# Nanobody substitutions against a bacterial glycerol-3-phosphate cytidyltransferase

The starting design was a nanobody (VHH) modelled on bacterial glycerol-3-phosphate cytidyltransferase. All structures and binding effects described here were computed, not measured. Residues are numbered sequentially along each chain, without an antibody numbering scheme.

Target: MKKYRVGYTTGVFDMFHVGHLNILRKAKEQCDYLIVGVSTDELVREYKNKTPIIPFEERSEIVRSIDCVDKVIPQVNRDKYEAWKELKFDVMFVGDDWKGKPLFMKVEDDFRKVGVEVVYFPYTKDTSSTILREKLSVL

Starting design: QVQLQESGGGLVQAGGSLRLSCAVSGINSSKLDMYWYRQAPGKQRELVAIITRSDTIYYADSAKGRFTISRDNTKNTVYLQMDNLKPEDTAVYYCNATLGKLSYWGQGTQVTVSS

Modelled complex:
């Protein structure tokens, strides 16, 4: 039995690459059941002011096909506590670029009250969609 | 076997209304995240609305204010109420459901809005 029973992580997973796969594998190493929230196009536009290159349904289909992923849900808002009330996960995996930010300090506080851990680990910064777009822009 | 069957499409004049139904069989719809998509000829299929298994609802920008998604678990059916229809709403509308890693699609129902 792994450290956590149910794990949750979210992402856009645009232009899926091995960096995305490695993060999902690292998350699954720590939990028996991994739930992944895939952001809708409109959610990404709302907080990043850009539209993913790959549409939501295709990004979701790709993530559903990943061996270490047990469940995929649509992420339609950024409310982590509401997601927990629905999904009842024991751990949330978050990229470490969020550690210490006010939004996630509140998330940590709320989750501590209900026995949910927040685990930060590096997402693949070298192969992020942002880095790939920068590389494509100089071609 | 989980199956989805859309109905309620047809021809309607601009400004009119239609209600699409997606009948679910083989599973209780309360366990599913349910989606409506549409695809016009020559265009990419696009998301219209979501109702999650916890009844959280989401609308694409093109649907906001005119369309309403709902679920009736006693009838095992998801609905898309479409009001104030416009010719650009003409498309095949698809019901989609997800359960864990699985995804199910209906065959689609044609909606045609004439001016």
């Amino acid at each position: 039995m792994k450290k956590y029973r149910v794990g949750y992580t979210t992402g856009v997973f645009d232009m899926f690459h091995v960096g995305h796969l490695n993060i999902l594998r690292k998350a699954k190493e720590q939990c028996d059941y991994l739930i992944v929230g895939v952001s809708t196009d409109e959610l990404v536009r709302e907080y990043k002011n850009k539209t993913p290159i790959i549409p939501f349904e295709e990004r979701s289909e790709i993530v559903r096909s990943i061996d270490c992923v047990d469940k995929v849900i649509p992420q339609v808002n950024r409310d982590k506590y509401e997601a927990w009330k629905e999904l009842k996960f024991d751990v949330m995996f978050v990229g470490d670029d969020w550690k210490g930010k006010p939004l996630f300090m509140k998330v940590e506080d709320d989750f501590r009250k209900v026995g949910v851990e927040v685990v930060y680990f590096p997402y693949t910064k070298d192969t992020s969609s942002t880095i790939l777009r920068e590389k494509l822009s100089v071609l | 076997q989980v199956q989805l069957q859309e109905s309620g499409g047809g021809l309607v004049q601009a400004g009119g209304s239609l209600r699409l139904s997606c009948a679910v069989s083989g599973i209780n719809s309360s366990k599913l995240d349910m989606y409506w998509y549409r695809q016009a000829p020559g265009k990419q299929r696009e998301l219209v609305a979501i109702i999650t298994r916890s009844d959280t609802i989401y609308y694409a920008d093109s649907a906001k204010g005119r369309f309403t998604i709902s679920r009736d678990n006693t009838k095992n059916t998801v609905y898309l109420q479409m009001d104030n229809l416009k010719p650009e709403d003409t498309a095949v509308y698809y019901c989609n459901a997800t359960l864990g890693k699985l995804s199910y699609w209906g065959q689609g129902t044609q909606v045609t809005v004439s001016s």

The binder's D33, Y35 and I50 gathered around target P74, with Y35 also reaching F56 and framework Y37 meeting E57. In CDR2, R53 and S54 engaged target E86, and Y58 met E42 and V76. In CDR3, G100 and K101 hydrogen-bonded to the target backbone at I66, V69 and V72. Each design was compared with the best so far, the incumbent.

## 1. R53V and T98Q

Binder R53 formed a salt bridge with target E86 but lay near the like-charged K71, while T98 in CDR3 grazed target R64. Together, R53V and T98Q were predicted to leave binding about unchanged. V53 made no stable contact, Q98 hydrogen-bonded to R64, and binder D33 paired with K71. Gains and losses may have cancelled, and neither substitution was kept.

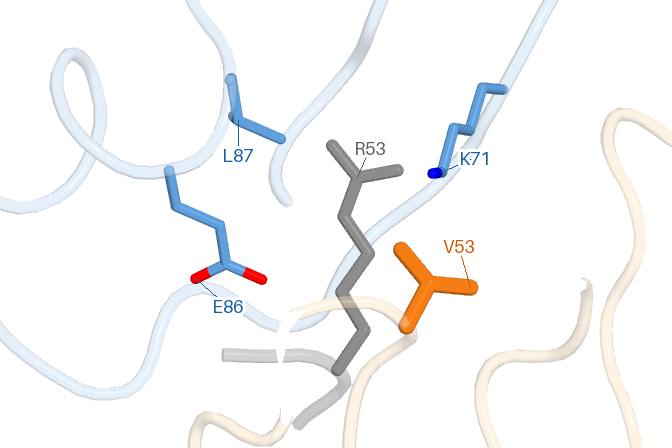
R53V near target K71, E86 and L87, with the old side chain gray, the new one orange and target residues blue. Here and below, any dashes link polar atoms that lie close in one sampled model; the text goes by what most predictions agree on, which may be fewer bonds.

## 2. Y58W

Binder Y58 hydrogen-bonded to target E42 and rested against E42 and V76. The Y58W design was expected to be a weaker binder and was dropped. It could not be placed reliably on the target. Tryptophan lacks the hydroxyl and may be too bulky here.

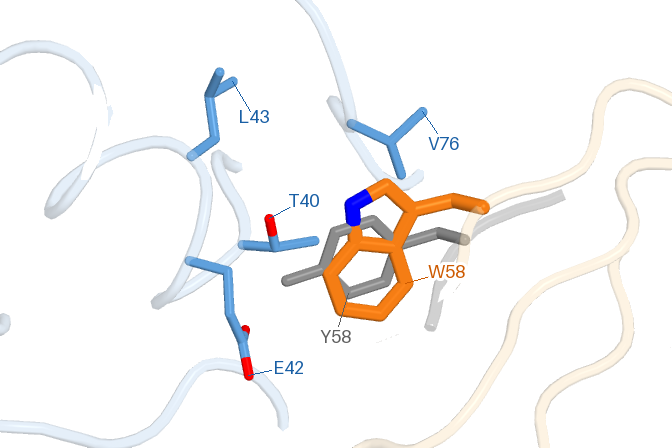
Y58W beside target T40, E42, L43 and V76.

## 3. I50T and Y58N

I50T replaced a CDR2 residue touching target P74, and Y58N removed the ring beside E42 and V76. The pair was predicted to diminish binding sharply and was discarded. No dependable binding orientation emerged. Both side chains became smaller and more polar, plausibly sacrificing nonpolar contact, though their effects could not be separated.

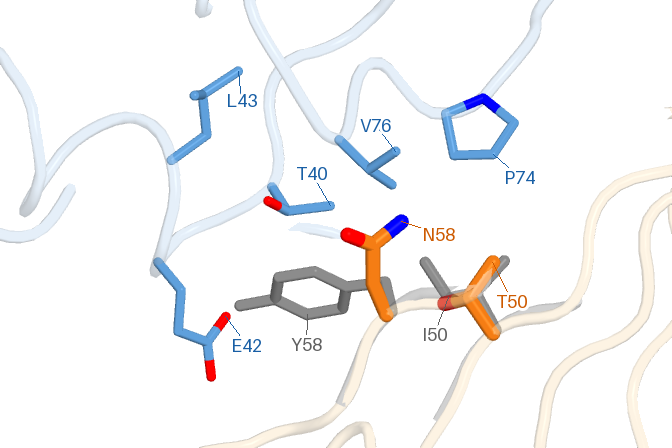
I50T and Y58N overlaid on the incumbent's pose, near target E42, P74 and V76.

## 4. I50L

I50L exchanged the isoleucine against target P74 for its isomer. Predicted binding stayed about level, so the incumbent stood. L50 still touched P74, suggesting that either aliphatic shape could serve. Elsewhere, framework Q44 and L47 reached target P55 and F56, while binder G100 lost its backbone bond to V72.

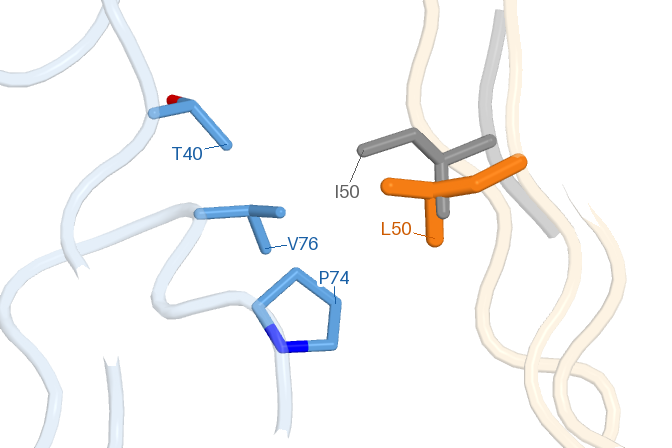
I50L near target T40, P74 and V76.

## 5. Y35F and I50P

Y35F altered the CDR1 ring contacting target F56 and P74, and I50P altered its neighbor on P74. This design was expected to be a much weaker binder and was rejected. Its placement was uncertain. Proline may have distorted the binder's strand, but the lost hydroxyl could also have mattered.

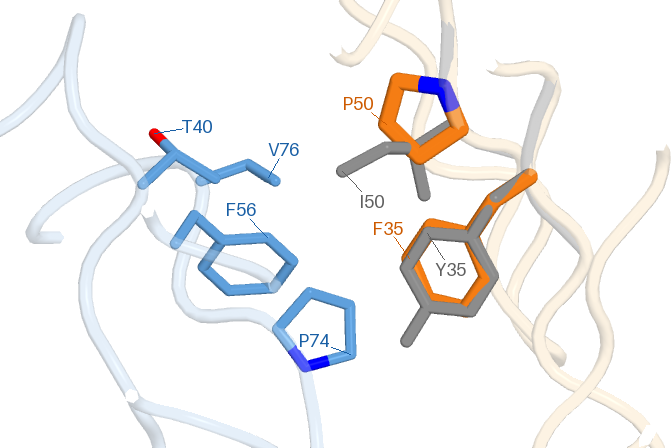
Y35F and I50P overlaid on the incumbent's pose, near target F56, P74 and V76.

## 6. Y58H

Y58H changed the tyrosine that met target E42 and V76. It was predicted to boost binding, and this design became the incumbent. H58 preserved those contacts and added a hydrogen bond to target T40. The backbone of binder D61 also bonded to E42, although R53 lost its salt bridge. A compact polar ring probably suited this partly polar patch.

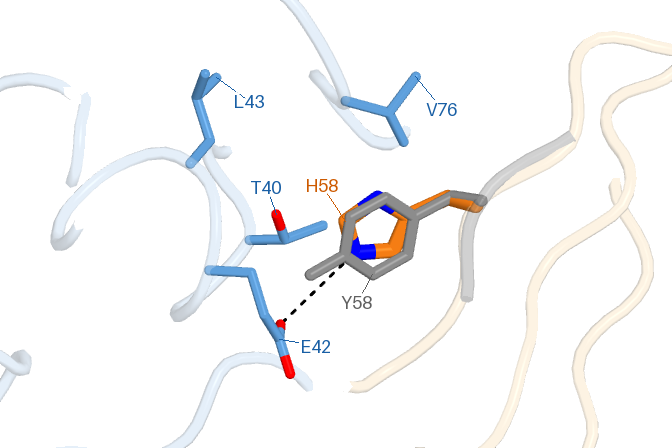
Y58H beside target T40, E42, L43 and V76.

## 7. I50F and R53D

In the incumbent, binder I50 touched target F56 and P74, and R53 remained near the like-charged K71. With I50F and R53D, the design was expected to be a stronger binder, and both were carried forward. F50 spanned P74 and V76, and binder D33 formed a salt bridge with K71, although D53 sat near the like-charged E86. Broader nonpolar coverage, relief of repulsion at K71, or both could account for the gain.

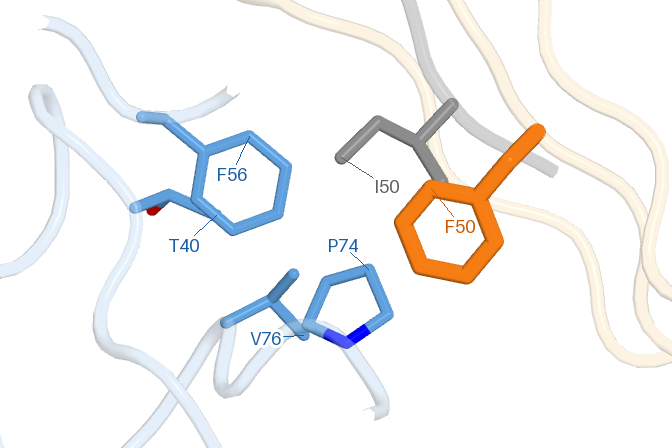
I50F among target T40, F56, P74 and V76.

## 8. D33F and Y35F

D33F and Y35F changed two CDR1 residues, the first paired with target K71 and the second lying against P74. A steep fall in binding was predicted, and the incumbent remained. The variant found no reliable position. Phenylalanine cannot form the salt bridge, but Y35F, never tested alone, may have shared responsibility.

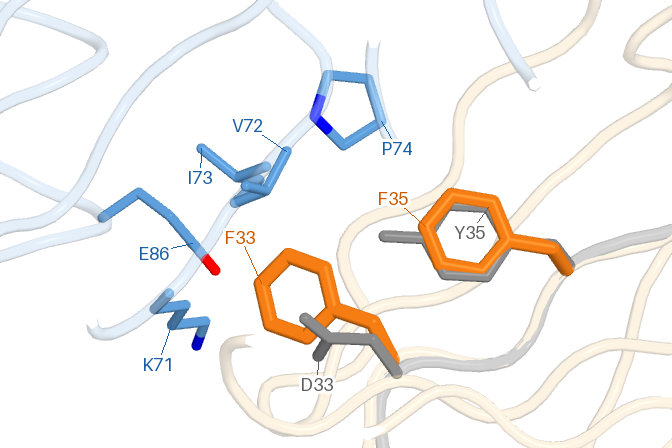
D33F and Y35F overlaid on the incumbent's pose, near target K71, I73 and P74.

## 9. D33K

D33K reversed the charge of the binder residue paired with target K71. On its own it was predicted to diminish binding greatly, and it was dropped. The nanobody adopted a different pose, with K33 bridging to target D90 and hydrogen-bonding to the K88 backbone. Repulsion from K71 likely disfavored the earlier arrangement.

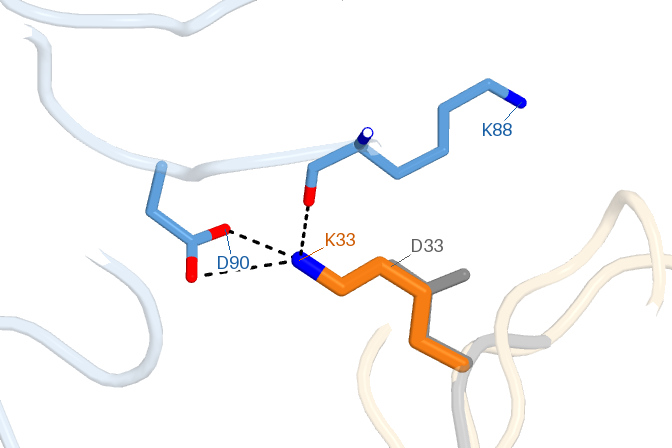
D33K near target K88 and D90, with the incumbent superposed on the variant.

## 10. D33N and S103D

D33N neutralized the partner of target K71, while S103D changed a CDR3 residue resting against target R64. The result was expected to be a far weaker binder and was not kept. N33 only brushed K71, V72 and I73. D103 formed a salt bridge with R64 but approached the acidic E61, and binder D53 paired with K71. The new charge pairs apparently could not offset losing D33, repulsion from E61, or both.

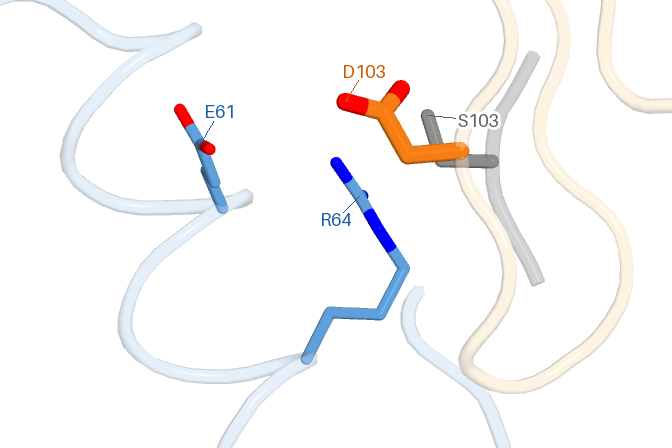
S103D near target E61 and R64.

## 11. D33Y and F50I

D33Y replaced the aspartate paired with target K71, and F50I restored isoleucine in place of the ring spanning P74 and V76. Little change in binding was predicted, leaving the incumbent in place. The binder's new Y33 lay against target I73 and P74, while I50 touched only P74. The salt bridge was thus dispensable in this combination, perhaps because tyrosine supplied nonpolar contact instead.

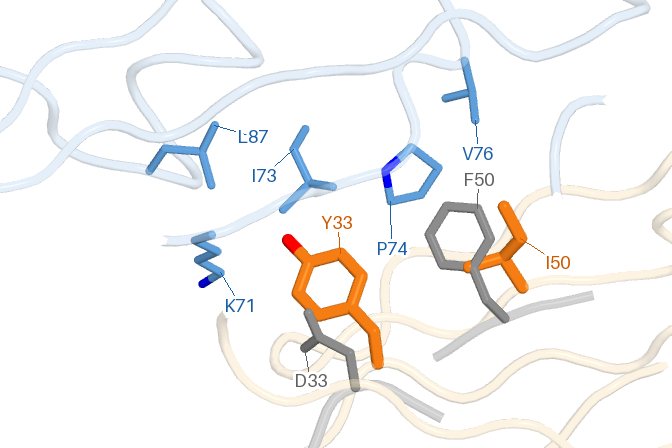
D33Y and F50I near target K71, I73, P74 and V76.

## 12. T52Y

Binder T52, in CDR2, hydrogen-bonded to target E86. T52Y was predicted to boost binding and gave the new incumbent. Y52 gave up that bond but lay against both I73 and E86. The larger ring probably covered surface between the target's strand and helix that threonine could not reach.

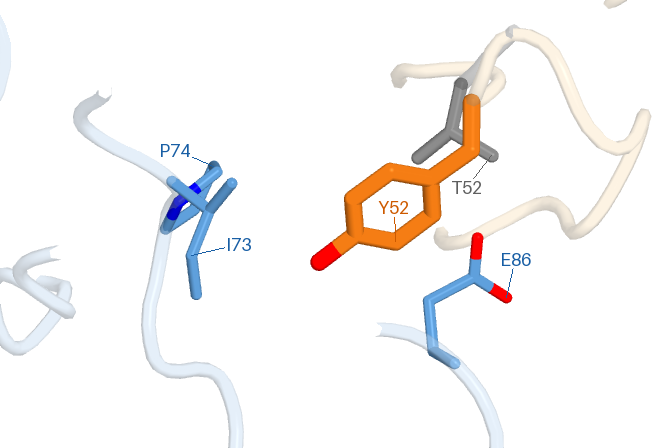
T52Y near target I73, P74 and E86.

## 13. T56H and H58W

Binder T56 hydrogen-bonded to target E86, whereas H58 by now contacted only V76. Combining T56H and H58W gave what was expected to be a weaker binder, so neither was adopted. H56 touched E86 without the hydrogen bond, and W58 stayed against V76. The lost bond may have contributed, as may tryptophan, which had also been unfavorable in design 2.

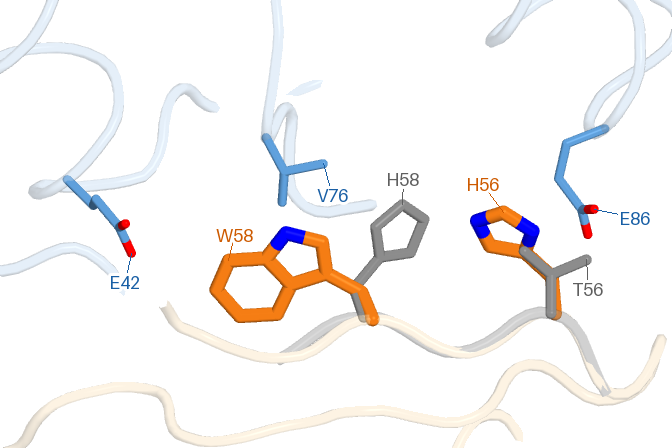
T56H and H58W near target E42, V76 and E86.

## 14. H58V and S103E

H58V removed the ring against target V76, and S103E acidified the position against R64. They were predicted to diminish binding severely and were discarded. V58 still touched V76, but binder F50 no longer did, and D61 lost its backbone bond to target E42. E103 paired with R64 while nearing target E61. Either the loosened contacts or that repulsion could have been responsible.

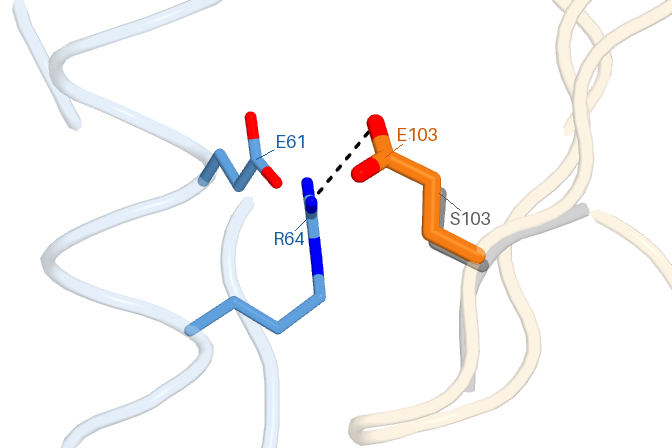
S103E near target E61 and R64.

## 15. D33S and T56N

D33S and T56N replaced the binder's partners for target K71 and E86, respectively. This design was expected to be a much weaker binder, and the incumbent held. S33 had no lasting contact, whereas N56 maintained a hydrogen bond to E86. Losing the contact at position 33 was the likelier cause, even though binder D53 paired with K71, but neither substitution was isolated.

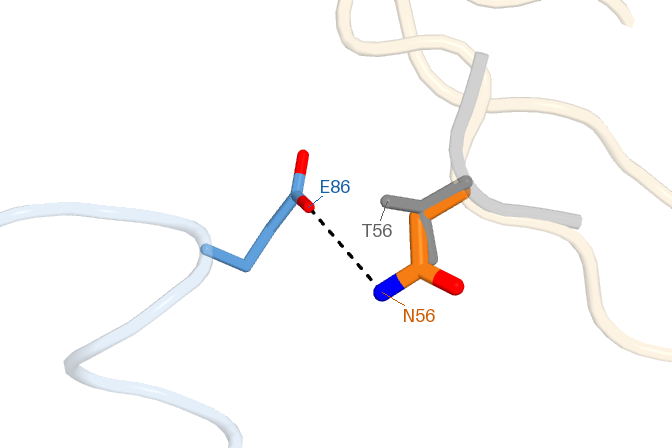
T56N beside target E86.

## Overall best design

Design 12, carrying I50F, T52Y, R53D and Y58H, was expected to be a far stronger binder than the starting design, and its interface was modelled with confidence.

Final design: QVQLQESGGGLVQAGGSLRLSCAVSGINSSKLDMYWYRQAPGKQRELVAFIYDSDTIHYADSAKGRFTISRDNTKNTVYLQMDNLKPEDTAVYYCNATLGKLSYWGQGTQVTVSS

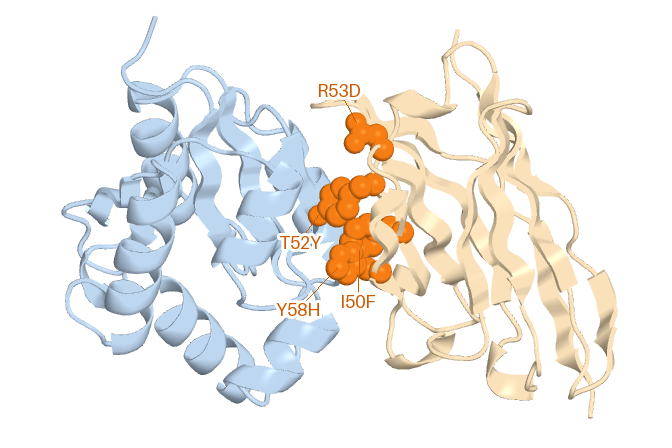
The final complex, with the target pale blue, the binder pale orange and side chains differing from the start as orange spheres.

## What the target favors

The predictions favored covering the target's nonpolar F56, I73, P74 and V76 with binder Y35, Y37, L47, F50 and Y52. At position 58 they preferred the compact histidine ring, and at position 33 an aspartate facing target K71, with tyrosine tolerated alongside I50. Around this core, binder S54 and T56 hydrogen-bonded to target E86, and K101 gripped the backbone at R64, I66, V69 and D70. D53 was favored together with F50, but was never tested alone.

The clearest substitutions to avoid were lysine at binder position 33 and tryptophan at 58. Predicted binding also fell with asparagine, serine or phenylalanine at 33, phenylalanine at 35, threonine or proline at 50, histidine or asparagine at 56, asparagine or valine at 58, and acids at 103, near target E61. These appeared only in pairs, so their individual costs remain uncertain.